The starting design is a 68-residue minibinder with three helices, set against small ribosomal subunit protein bS20 from Mycoplasma pneumoniae.

Target sequence: MANIKSNEKRLRQNIKRNLNNKGQKTKLKTNVKNFHKEINLDNLGNVYSQADRLARKGIISTNRARRLKSRNVAVLNKTQVTAVEGK

Starting design: QEEKADEAEEADDPNPNSPRSLRRDIRYDMRILRVVMNYMRRNGPTKTGLRLVASTRRTIRRRRRKLQ

This is the structural model for those sequences.
């Protein structure tokens, strides 16, 4: 039987880490929402940076970060391509 | 609704640091560079755009080092 205090400390640290991770994911979702509200390079930069940071920390999957960046970069590119094609 | 779509795509690459995954991520990063640089060509350079280019290039270099 392992040390009960050691197991409880590990559980408490896991709960704290999960709460922090949830907050970071919420910040990412907020950054994405702001980008879709105003599609510009500044708001894309916030999404890109947060997605990369969270993937590097293992808070979100690498695949999720890649798709998120690719999807939002494509949204920016579409606004540029559509405007050119329309004129 | 967009949050649901993003969460539904949470299934991940089981080996995110594998050579195949690193090469794929480099290809995505290169595409991102192209889009951001083209945006700045059309709309003028911005501090954020230059920061994105520098950050993405640094990430590509880091992933290339992991491949070697």

The binder's second helix supplies most of the interface. Its D25 and Y28 engage target R66, I32 rests against target Y48, K69 and V73, and Y39 covers target L41, L76 and Q80. From the third helix, T48 and T56 hydrogen-bond to target D42 and Y48 respectively, while L52 lies over target G45 and Y48. Acidic residues in the first helix pair with target R67 and R71. All structures and outcomes here are predictions, not measurements, and may be mistaken.

Round 1 tries K4E+I32F+T48A+R63T, which ranks about level with the start. In the second helix, the larger F32 reaches target L44 and gives up K69. Binder A48 stays against target D42 but lacks the hydroxyl that bonded to it. Binder positions 4 and 63 make no lasting contact before or after. The start remains the current lead.

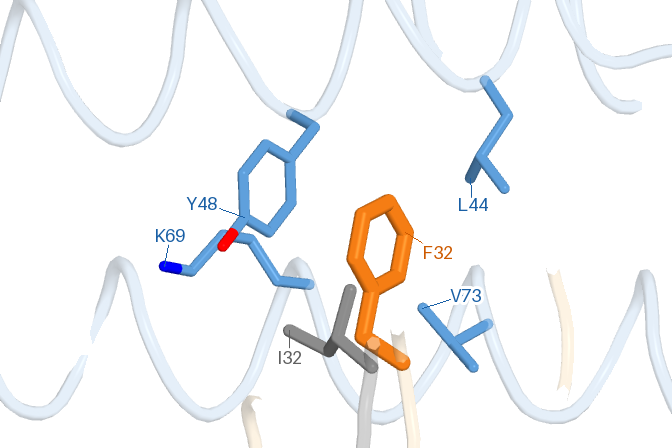
I32F beside target L44, Y48, K69 and V73, with the old side chain gray, the new one orange and target residues blue. The close-ups each come from a single predicted structure, whose polar contacts are dashed; the text goes by what most predictions agree on, which may be fewer bonds.

Round 2 makes R51N in the third helix, and the ranking hardly moves. Neither arginine nor asparagine holds a contact with the target here, which may be why removing the charge matters so little.

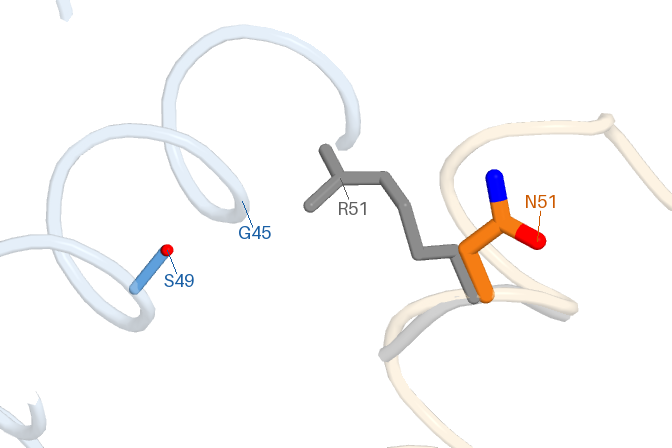
R51N with target G45 and S49.

In round 3, D25S+G49W scores on a par with the current lead. Binder S25 replaces the salt bridge to target R66 with a hydrogen bond. In the third helix, W49 spreads across target L41, L44, G45 and Y48, where glycine only grazed L41. Binder V36, T48 and L52 lose contacts in the same area, so the bulky ring may displace as much as it adds.

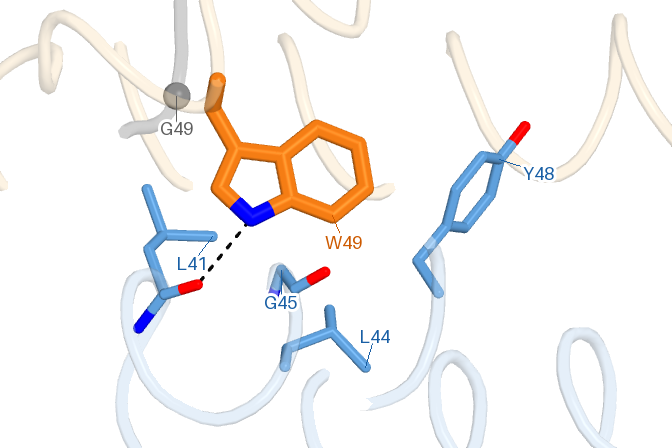
G49W with target L41, L44, G45 and Y48.

Round 4 tests I32F alone, with no clear change in rank. The ring again trades target K69 for L44 while keeping Y48 and V73. Binder L52 and T56 lose their hold on target Y48, possibly offsetting the added hydrophobic surface.

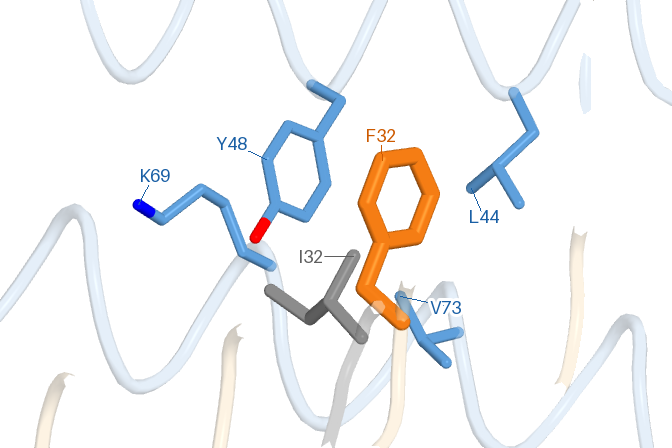
I32F among target L44, Y48, K69 and V73.

With V35D+M40I, the round 5 design is expected to be a weaker binder than the current lead. Both mutations lie in the second helix: D35 keeps target V73 but loses N77, and I40 only brushes target L41, which methionine lay against. The binder shifts, and its D25 loses the salt bridge to target R66. A charge beside hydrophobic V73 is a plausible cost, though neither mutation is tested alone.

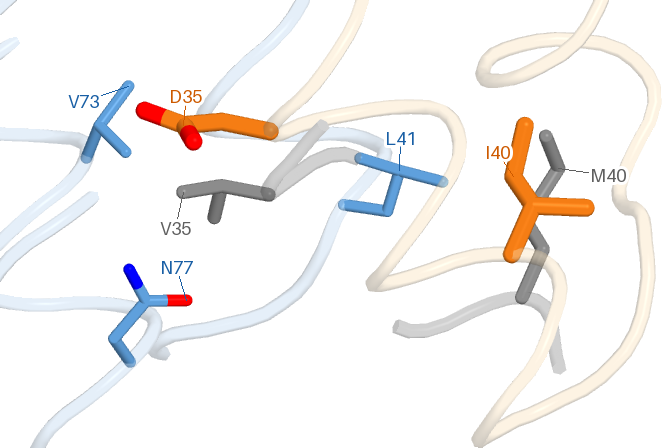
V35D+M40I with target L41, V73 and N77.

Round 6 combines D12Q+I32L+Y39I+R51N and ranks worse. Previously, binder loop residue D12 bonded to the backbone of target T62, and binder I32 and Y39 covered largely hydrophobic patches. The variant cannot be placed reliably on the target, so there are no new contacts to explain the result.

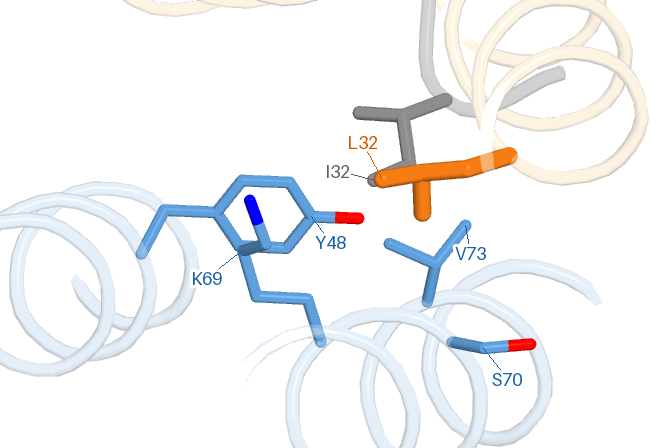
I32L with target Y48, K69, S70 and V73.

Round 7 brings E3S+D25S+Y39L+S55F, roughly a tie with the current lead. The binder shifts, and its smaller L39 exchanges target L41 for N77. In the third helix, F55 meets target Y48, S49 and D52, where serine scarcely reached Y48. Binder S25 again hydrogen-bonds to target R66, and binder position 3 stays unengaged. Gains and losses may cancel.

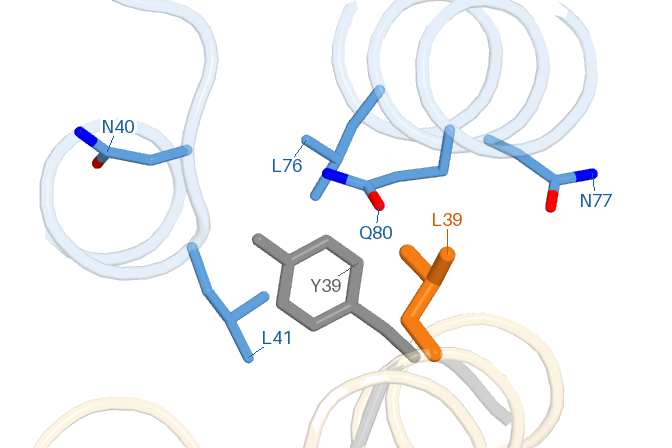
Y39L with target L41, L76, N77 and Q80.

K4E on its own, in round 8, leaves the rank essentially unchanged. This first-helix position has no stable target contact with either charge. The binder settles differently, pairing its E7 and E10 with target K25 to no evident benefit, and the start is still the current lead.

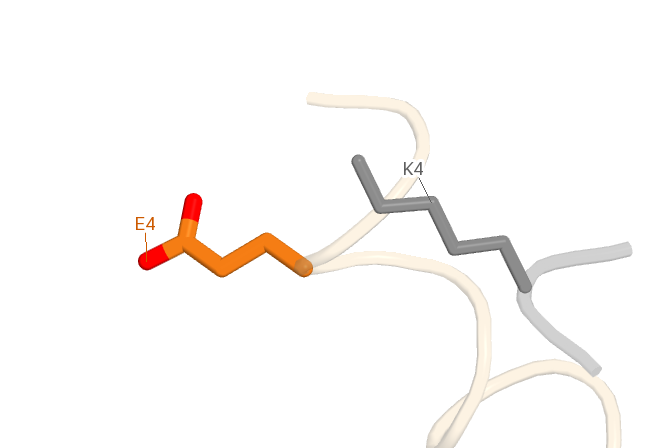
K4E, with the old binder laid onto the new pose and no target residue near enough to draw.

Round 9 applies I32F+V35G+T48A+S55A and scores above the start. Binder F32 now reaches target L44 while retaining Y48, K69 and V73. Binder G35 only skims target V73 and N77, A48 swaps its hydrogen bond for packing against target L41 as well as D42, and A55 remains at the edge of target Y48. Since I32F alone was neutral, the smaller residues may help the ring settle, but their roles are not separated. All four mutations carry forward in the current lead.

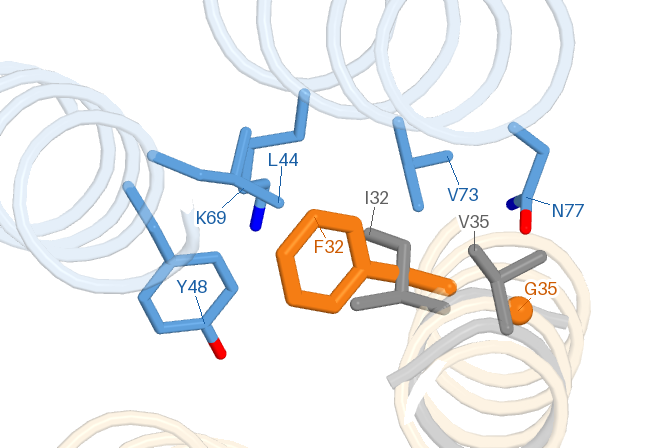
I32F+V35G with target L44, Y48, K69, V73 and N77.

Round 10 adds R63H in the third helix, and the result is expected to be a stronger binder. In the round 9 design, R63 forms a salt bridge with target D52 but also sits near the positive charge of target K69. The shorter, mostly neutral histidine hydrogen-bonds to target R66 instead. Relief of repulsion may contribute, which would fit the lack of gain in round 1, when the arginine being replaced was not engaged. H63 joins the current lead.

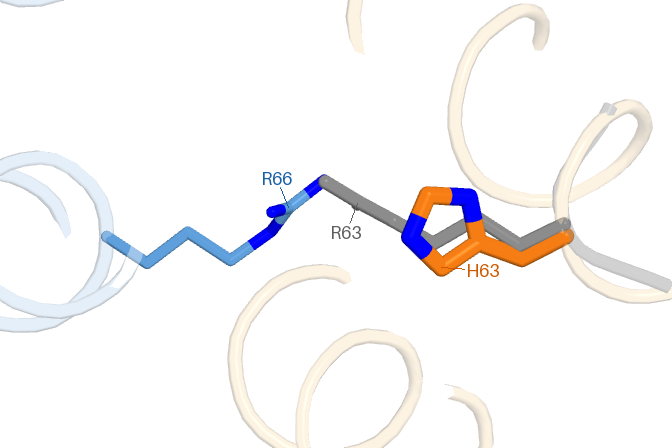
R63H with target R66, the old binder laid onto the new pose.

In round 11, K4E+H63T ranks alongside the current lead. Threonine preserves the hydrogen bond to target R66, suggesting that this role does not require a histidine ring. Binder position 4 still has no steady partner. Neither mutation is kept.

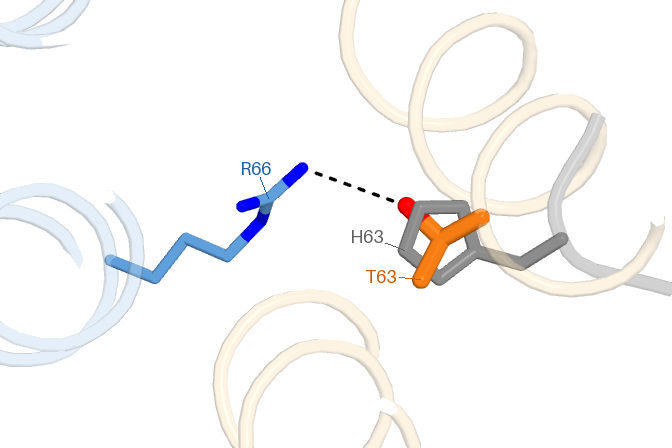
H63T beside target R66.

Round 12 puts K4E alone on the current lead, and it probably ranks worse. Neither side chain engages the target, so direct contacts offer no explanation. Farther away, binder N38 loses a hydrogen bond to target N77, and binder R42 parts from target Q80.

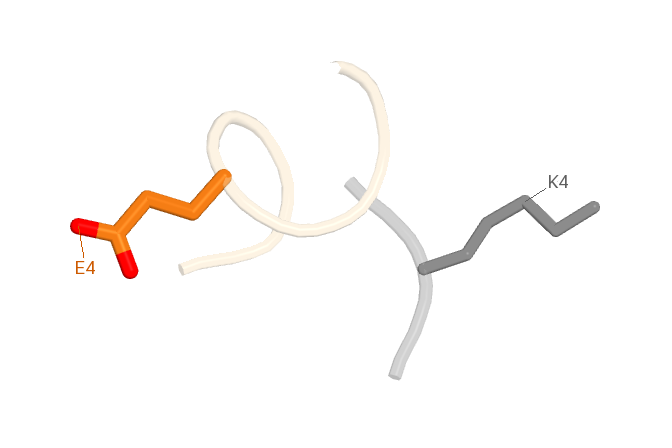
K4E, with the old binder overlaid on the new pose and no target residue within drawing range.

Round 13, Q1H+E7D+E10D+R42Q, scores below the current lead. Binder positions 1 and 7 remain without steady contacts. Binder D10 meets target S61 and R64, where glutamate made only glancing contacts, and Q42 in the second helix adds a hydrogen bond to target Q80. Binder Y28 loses target S70, but these changes do not clearly account for the drop.

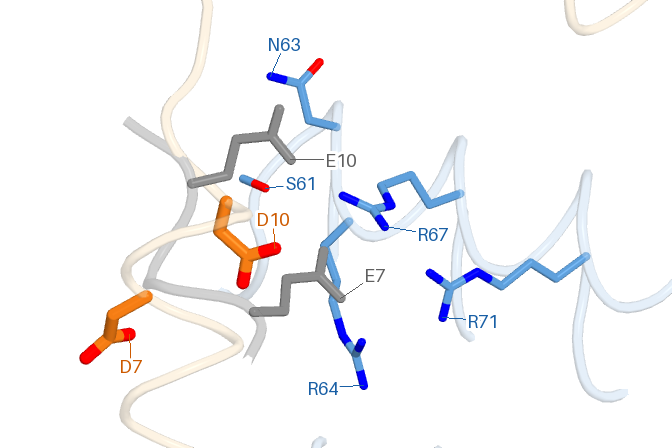
E10D+E7D with target S61, N63, R64, R67 and R71.

For round 14 the mutation is N43Q, and predicted binding stays about the same. At the end of the second helix, the longer amide gives up a hydrogen bond to target Q80 and lightly touches Q80 and V84. That bond appears dispensable, and the round 10 design remains the current lead.

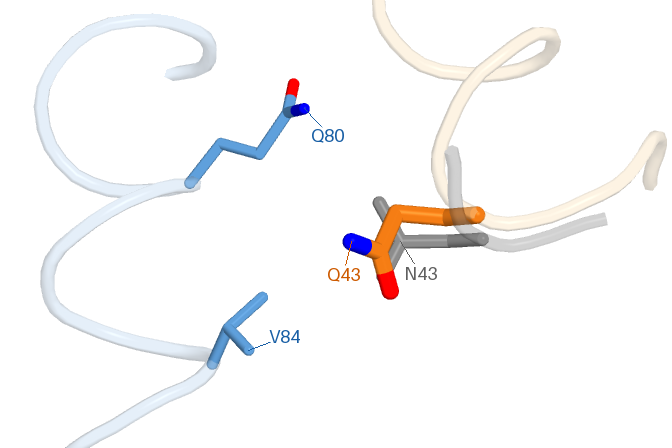
N43Q with target Q80 and V84.

Round 15 introduces T59S+H63T, which ranks better than the current lead. Binder T59 hardly reached target R66, whereas S59 hydrogen-bonds to it, and T63, a turn along the third helix, maintains the bond that histidine made. Binder D25 also gains a hydrogen bond to target T62. A fuller set of oxygen partners around the arginine may explain the gain, although T59S is never tested alone. Both mutations are kept.

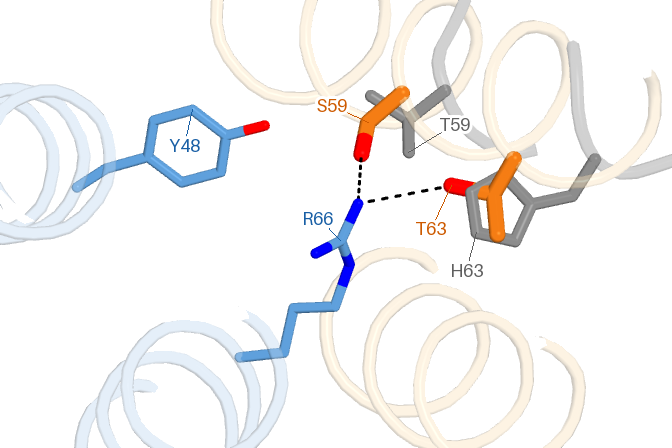
T59S+H63T with target Y48 and R66.

The round 15 design is the best overall and ranks far better than the start, with a confidently predicted interface. It carries I32F+V35G+T48A+S55A+T59S+R63T.

Final design: QEEKADEAEEADDPNPNSPRSLRRDIRYDMRFLRGVMNYMRRNGPTKAGLRLVAATRRSIRRTRRKLQ

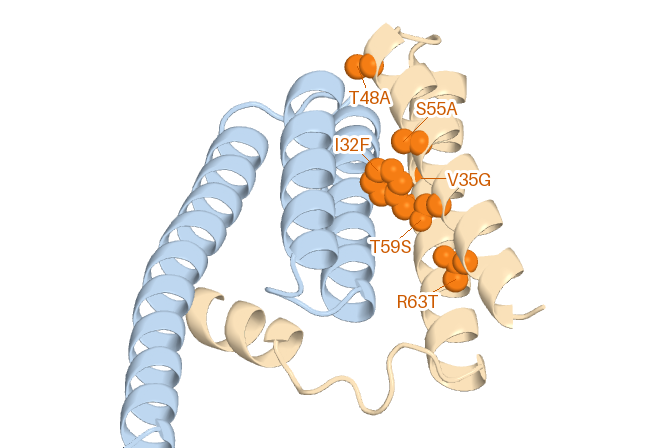
The final complex, with the target pale blue, the binder pale orange and side chains that differ from the start as orange spheres.

Against this target, the predictions favor a hydrophobic patch next to a polar cluster. In the patch, binder F32, Y39 and L52 cover target L41, L44, Y48, V73 and L76, while binder T56 hydrogen-bonds to target Y48. The aromatic ring at binder position 32 is favored in company with the small G35, A48 and A55. The cluster centers on target R66, which pairs with the binder's acidic D25 and D29, lies against its Y28, and bonds to its small, polar S59 and T63.

The predictions argue against arginine at binder position 63 when it sits near target K69. Less certainly, since these mutations came in groups, they disfavor an acid at binder position 35 and replacing both 32 and 39 with other aliphatic residues. Variants with extra bulk at binder position 49 or 55 gain contacts without ranking better, and none with a mutation in the first helix improves on its current lead.